Engineer: Which surface of the target does the binder cover?

Analyst: The target is an AlpA family transcriptional regulator from Nitrosomonas. The binder, a 94-residue minibinder, lays its sheet across a largely hydrophobic patch of helices and loops, and one strand pairs with the target's N-terminal strand. All structures and binding effects here are computed, not measured.

Engineer: The target sequence is MTIDISSTGFSREKVILQIIPISHSTLWNHVKNGKFPKPIKLSENVTAWRNADILEWMDKKVGGAQ

The starting binder is DKLEEIIKRAAEKIVEKMKKNGFKLLSYKIKKVEFEDDDGEVYAYLVKLEFVSKDGKKRLKAIIWVAKDKKGGYRVILISNGEDEPKFSKILNQ

Predicted complex (target, then binder):
Amino acid sequence: MTIDISSTGFSREKVILQIIPISHSTLWNHVKNGKFPKPIKLSENVTAWRNADILEWMDKKVGGAQ
Amino acid sequence: DKLEEIIKRAAEKIVEKMKKNGFKLLSYKIKKVEFEDDDGEVYAYLVKLEFVSKDGKKRLKAIIWVAKDKKGGYRVILISNGEDEPKFSKILNQ
């Protein structure tokens, strides 16, 4: 399966959980503890992550940094 | 490790396709990533691939992510940065 992530785009939680094999509660715990990028509000009812932040986080994981 | 075998096979296929499309492999990095989840530890394998065109003018990057599906299968996800145009996925579909 291919997920194209433009660095100028955004991804919502559902996409994040498709990639990372963790629970919703674990994802948000990682956000609170600084282990995953913080999301932004695109609107009052829409929260998403900048794709650039997701890609940078993945680069750090592959590079051995937490 | 079955996930490691799966991601290595997926990466090999991608590298072969990219070479046929005029790209040279610059970097291949593989990492096991572990997470603490509510029911114990879970993990995934990541591979970062970097390519350059034969004329040196284009660079493409992709990350392959392999993890166990919660239903017992495996998910293999290719993640590409669209800002490295041409689109990585478009090359792979040729």
């Amino acid at each position: 399966m291919t997920i194209d992530i433009s660095s100028t785009g955004f991804s919502r939680e559902k996409v994040i959980l498709q990639i990372i094999p963790i629970s919703h509660s674990t994802l948000w715990n990682h956000v609170k503890n600084g282990k995953f990028p913080k999301p932004i509000k695109l609107s009052e009812n829409v929260t998403a992550w900048r794709n650039a932040d997701i890609l940078e986080w993945m680069d750090k994981k592959v590079g051995g940094a937490q | 490790d079955k996930l490691e075998e799966i991601i290595k096979r997926a990466a090999e296929k991608i590298v072969e396709k990219m070479k046929k499309n005029g790209f040279k492999l610059l970097s291949y990095k593989i990492k096991k990533v572990e997470f603490e989840d509510d029911d114990g530890e879970v993990y995934a394998y990541l591979v970062k691939l970097e390519f350059v065109s034969k004329d040196g003018k284009k660079r493409l990057k992709a990350i392959i992510w392999v993890a166990k599906d919660k239903k017992g299968g495996y998910r293999v996800i290719l993640i590409s940065n669209g800002e490295d145009e041409p689109k990585f996925s478009k090359i792979l579909n040729q």

What does V42→A + Y43→F + S80→A do? Binder V42 rests on target P21, which Y43 only grazes, and S80 hydrogen-bonds to target D4.

Analyst: It gives a poorer predicted binder. A42 hardly reaches P21, F43 makes no lasting contact, and A80 keeps its backbone pairing with target I5 but loses the D4 bond. Either the lost packing or the missing hydroxyl could be responsible.

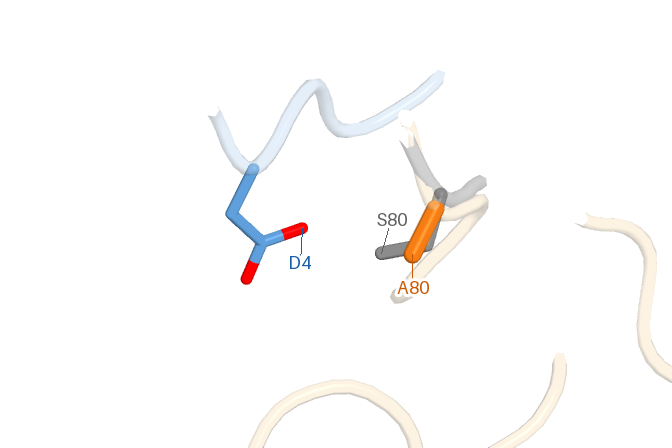
S80→A near target D4, with the old side chain gray, the new one orange and target residues blue. In every panel, a dashed line is a polar contact in that particular model; the text goes by what most predictions agree on, which may be fewer bonds.

Engineer: And I77→V? This fourth-strand isoleucine lies against target M1, I3 and I19.

Analyst: Predicted affinity is essentially unchanged, and the starting design remains the running best. Valine still meets M1 and I3 but no longer I19, so a slightly shorter hydrophobic side chain seems tolerable.

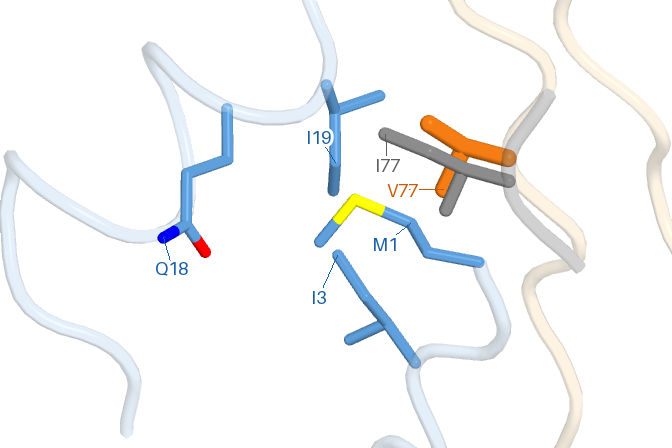
I77→V with target M1, I3, Q18 and I19.

Engineer: What about I63→K + V76→I? Binder I63, in the third strand, contacts target M58, while V76 pairs with the backbone of target M1.

Analyst: The pair is computed to be unfavorable. K63 leaves M58 for a salt bridge with target D59, and I76 pairs with both M1 and I3. An exposed charge pair may be a poor trade for hydrophobic packing, though the two effects aren't separated.

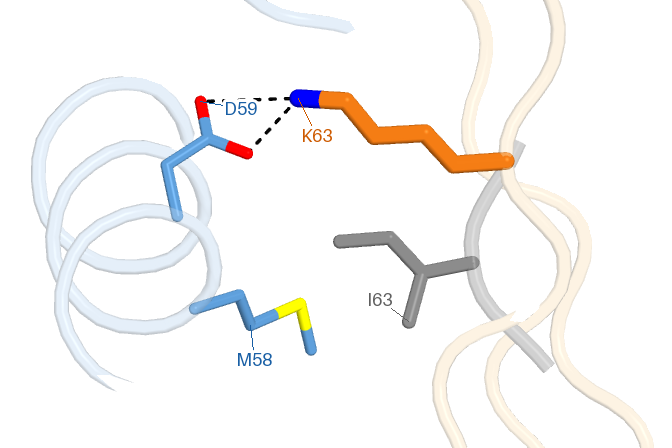
I63→K with target M58 and D59.

Engineer: How does K31→P + F35→L + N81→F fare? Binder K31 touches target V62, F35 sits against I20, I22 and W57, and N81 skims I5 through S7.

Analyst: It is expected to reduce affinity, and the modelled complex is too uncertain for reading contacts. Proline may disrupt the first strand, or leucine may underfill the ring's space.

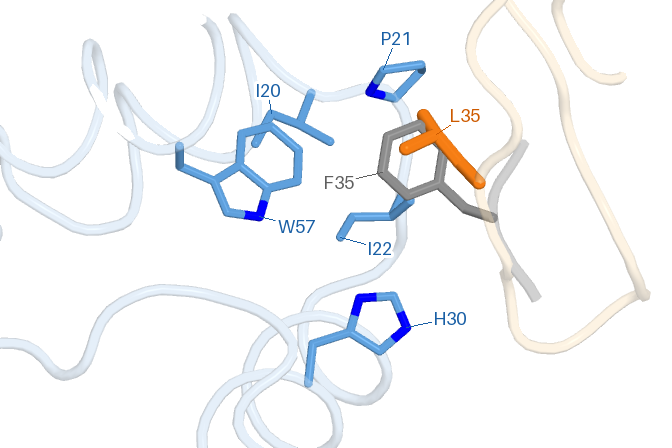
F35→L with target I20, P21, I22, H30 and W57.

Engineer: Take S89→Q. That serine, in the binder's second helix, hydrogen-bonds to target D4.

Analyst: The design is neither a better nor a poorer predicted binder, so serine stays. Glutamine has no persistent target contact, while other contacts come and go. The serine's bond looks dispensable, or is offset by those shifts.

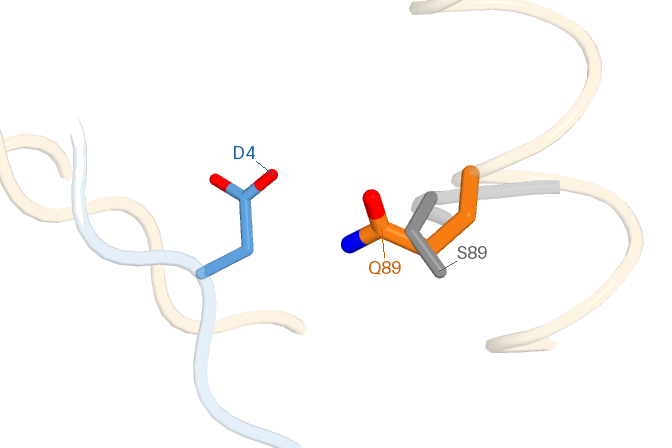
S89→Q near target D4, with the old binder superimposed on the new pose.

Engineer: And F35→T + R75→H + L78→R? Besides F35's hydrophobic contacts, binder R75 bonds to the backbone of target L17 and Q18 and leans on Q18. L78 pairs with M1 and I3 and touches T2.

Analyst: This is a poorer predicted binder, with no reliable placement on the target. Removing two large hydrophobic side chains is a plausible cause, but no single replacement can be blamed.

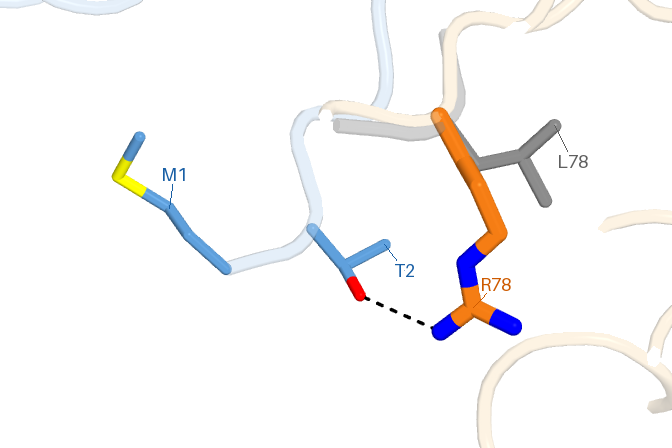
L78→R with target M1 and T2.

Engineer: What happens with D38→A + I63→V? The binder's loop aspartate hydrogen-bonds to target S23, S25 and T26, and I63 meets M58.

Analyst: Affinity is expected to fall. V63 still reaches M58, but A38 merely brushes S23 and T26. A carboxylate suits that cluster of hydroxyls, making its removal the likelier cause.

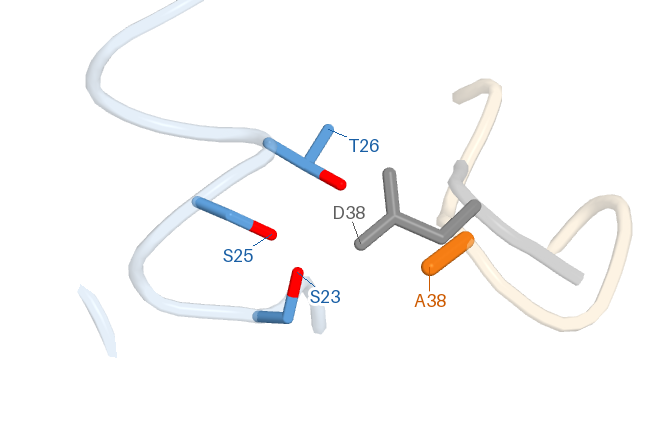
D38→A with target S23, S25 and T26.

Engineer: Consider F35→Y + S80→P. Binder F35 covers target I20, I22 and W57, while S80 bonds to D4 and pairs with I5.

Analyst: The combination is computed to be unfavorable, and its pose is uncertain. Proline has no backbone NH and could break the strand pairing, although tyrosine may also contribute.

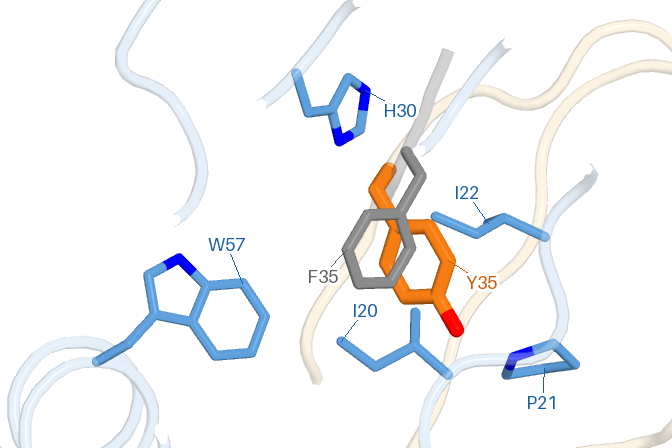
F35→Y with target I20, P21, I22, H30 and W57.

Engineer: What about R75→N? The fourth-strand arginine lies along target Q18 and bonds to the backbone there and at L17.

Analyst: That is a better predicted binder and becomes the running best. Asparagine keeps only the Q18 backbone bond. Elsewhere, binder L46 gains target M58 and I63 gains L55, though a few contacts disappear. A compact hydrogen-bond donor may let the sheet settle more comfortably.

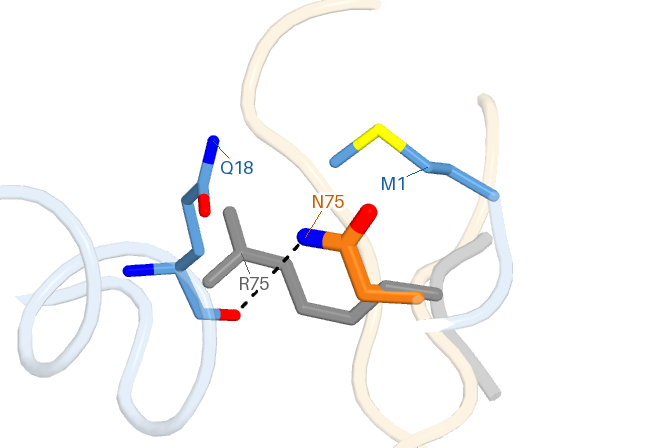
R75→N with target M1 and Q18, the old binder overlaid on the new pose.

Engineer: And L46→V + I79→M? Binder L46, in the second strand, now touches target M58 and V62, and I79 touches I5, L55 and M58.

Analyst: Together they are expected to enhance affinity, and both join the running best. V46 retains only V62, while M79 keeps all of isoleucine's partners and adds target N51. Flexible methionine may fit this recess better, with valine perhaps making room, but the credit can't be divided.

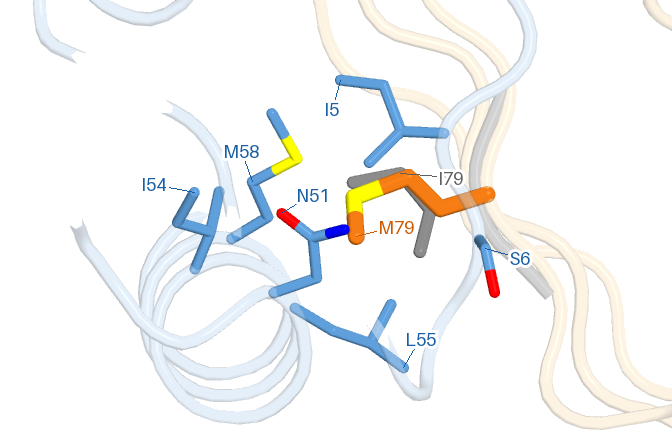
I79→M with target I5, S6, N51, I54, L55 and M58.

Engineer: How about I30→L + V76→I? Binder I30 grazes target V62, and V76 now pairs with M1 and I3 and touches T2.

Analyst: The computed effect is neutral, so neither is kept. L30 has no regular target contact, and I76 repeats valine's interactions. Those are mostly backbone bonds, which an extra carbon probably leaves alone.

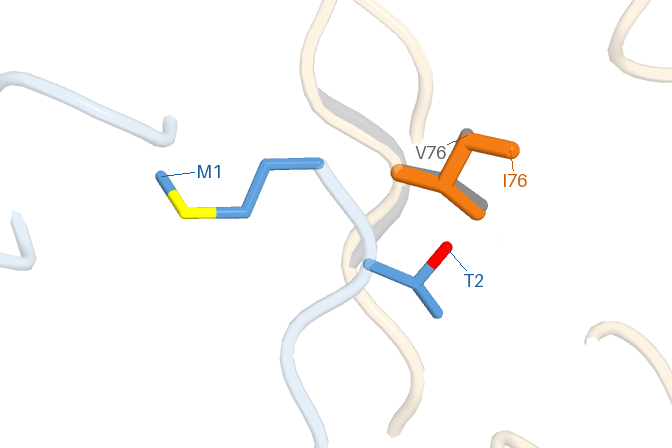
V76→I with target M1 and T2.

Engineer: Then I77→K + K87→R? Binder I77 sits among target I3, I5 and I19, and loop residue K87 lightly touches D4.

Analyst: This yields a poorer predicted binder. K77 contacts target D4 and hydrogen-bonds to Q18 instead, while R87 has no stable partner. Those isoleucines probably need a hydrophobic neighbor, which fits valine being tolerated earlier.

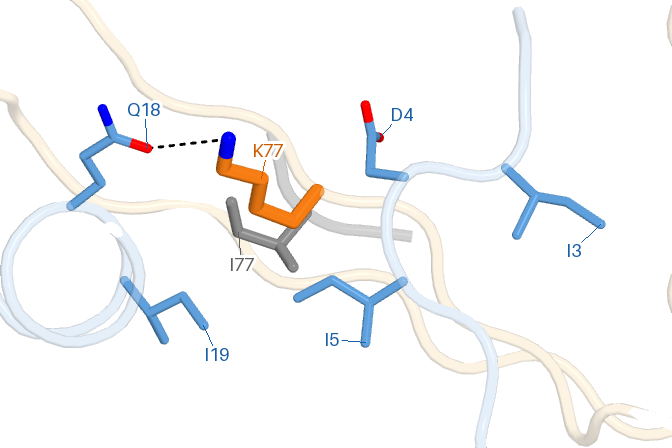
I77→K with target I3, D4, I5, Q18 and I19.

Engineer: What does K31→M + W65→V do? Binder K31 rests on target V62. W65, in the third strand, lies against I19, W57 and M58 and bonds to I19's backbone.

Analyst: It is expected to reduce affinity sharply. M31 adds target A65, but V65 scarcely reaches I19 and M58, and binder N75 loses its Q18 bond. Valine likely leaves a gap where the indole provided both bulk and a hydrogen bond.

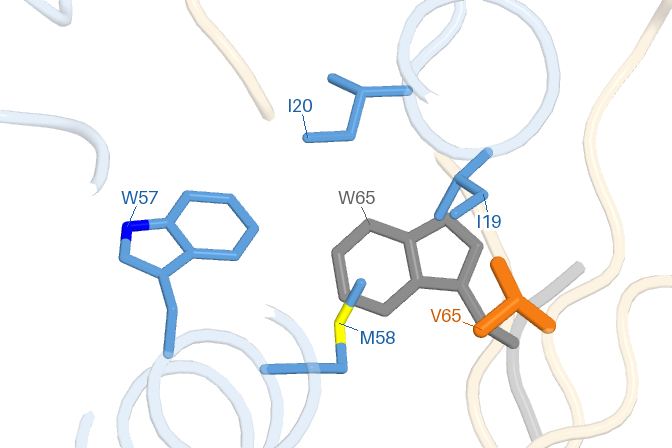
W65→V with target I19, I20, W57 and M58.

Engineer: And W65→T alone, replacing that same tryptophan against target I19, W57 and M58?

Analyst: It is computed to be unfavorable. Threonine touches I19 and M58 but loses W57 and the backbone bond. This isolates the position, and suggests that a small side chain can't do the indole's work.

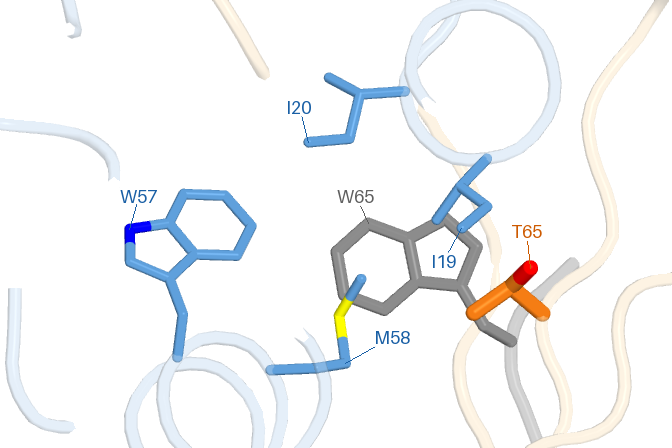
W65→T with target I19, I20, W57 and M58.

Engineer: What of K29→L + F35→Y + L78→F? Binder K29 skims target V62, and F35 meets I20 and W57. L78 now touches T2 and D4 and pairs with I3 and I5.

Analyst: The result is a poorer predicted binder. L29 remains peripheral, Y35 trades W57 for P21 and I22, and F78 loses D4. Binder V42 also leaves P21 and I22, so tyrosine may be displacing useful packing, though it isn't isolated.

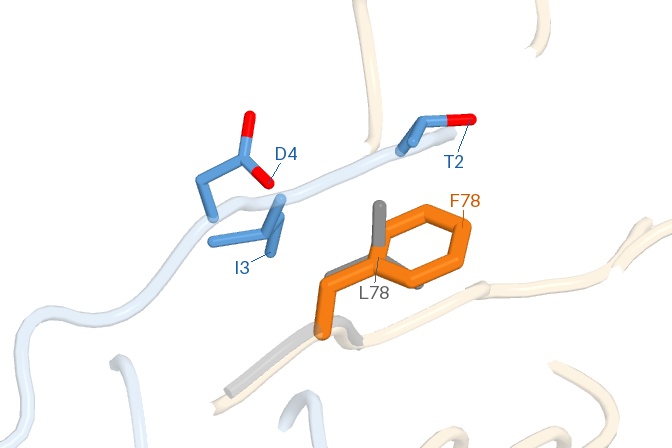
L78→F with target T2, I3 and D4.

Engineer: And W65→Y + N75→L + N81→H? Binder W65 bonds to target I19's backbone and touches I19, W57 and M58. N75 bonds to Q18's backbone, and N81 grazes S7.

Analyst: Expected affinity drops steeply. Y65 keeps the I19 bond but misses W57, L75 gives up its hydrogen bond to lie against target M1 and I3, and H81 stays marginal. The smaller ring and the missing donor may both matter.

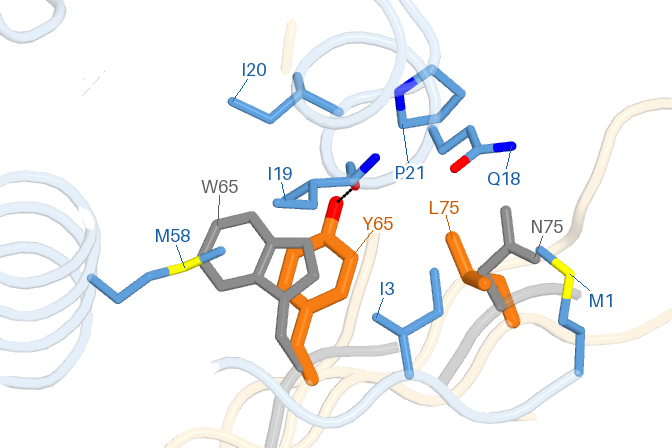
W65→Y + N75→L with target M1, I3, Q18, I19, I20, P21 and M58.

Engineer: How does A67→V + L78→V + G82→P fare? Binder A67 touches target P21, L78 contacts T2 and D4 while pairing with I3 and I5, and loop residue G82 has no steady partner.

Analyst: The set is computed to be favorable and enters the running best. V67 stays on P21, V78 keeps just the backbone pairing, and P82 remains free of lasting contacts. Binder E36 gains a backbone bond to target H30, while D37 loses a bond to S23. The contacts explain little; strand-favoring valines and a stiffer loop might help hold the binder's shape.

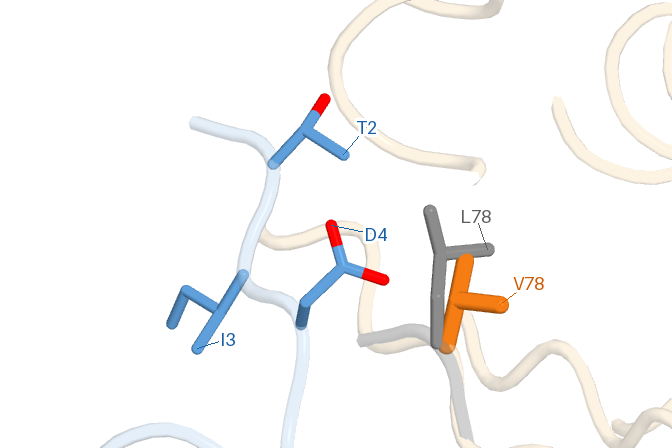
L78→V with target T2, I3 and D4.

Engineer: And K48→Q + N75→G? Binder K48, in the second strand, forms a salt bridge with target D59 and touches V62, and N75 bonds to Q18's backbone.

Analyst: They are expected to reduce affinity. Q48 keeps V62 but offers D59 only a neutral hydrogen bond, and G75 loses Q18, just brushing target M1 and I3. Either weakened polar interaction could account for it.

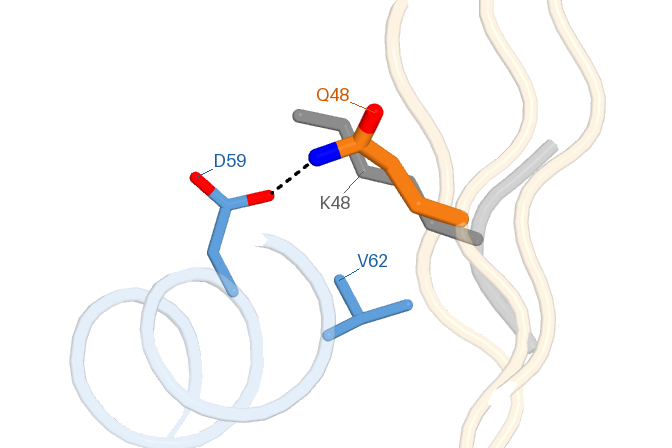
K48→Q with target D59 and V62.

Engineer: Which design comes out best overall?

Analyst: The one carrying L46→V + A67→V + R75→N + L78→V + I79→M + G82→P. It is a far better predicted binder than the start, with a confidently modelled interface.

Its sequence is DKLEEIIKRAAEKIVEKMKKNGFKLLSYKIKKVEFEDDDGEVYAYVVKLEFVSKDGKKRLKAIIWVVKDKKGGYNVIVMSNPEDEPKFSKILNQ

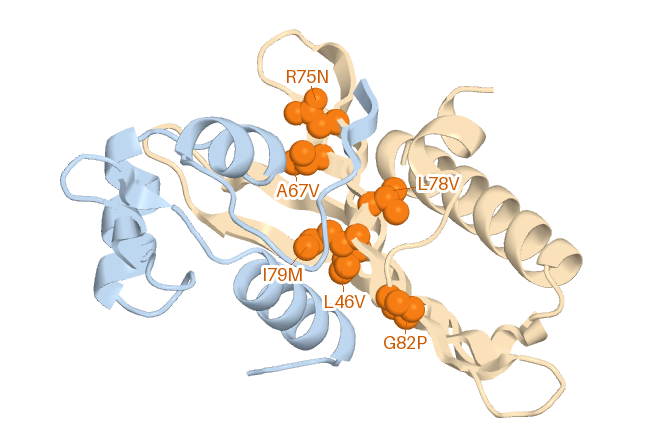
The final complex, with the target pale blue, the binder pale orange and side chains that differ from the start as orange spheres.

Engineer: So what does this target want from a binder?

Analyst: The predictions favor a hydrophobic sheet face anchored by W65, which spans target I19, W57 and M58 and donates a backbone hydrogen bond. Around it they favor binder F35 against I20 and W57, hydrophobic residues at 63 and 77, methionine at 79 reaching toward L55, and valines at 42 and 67 over P21. Binder residues 76 to 78 should remain a regular strand paired with the target's N terminus.

At the rim, they favor short, polar N75 for target Q18's backbone, acidic D38 for S23 and T26, and basic K48 for D59. They argue against shrinking W65 and, less firmly because these replacements come in groups, against lysine at 63 or 77, replacing F35, stripping the rim's polar groups, or putting proline within the interface strands.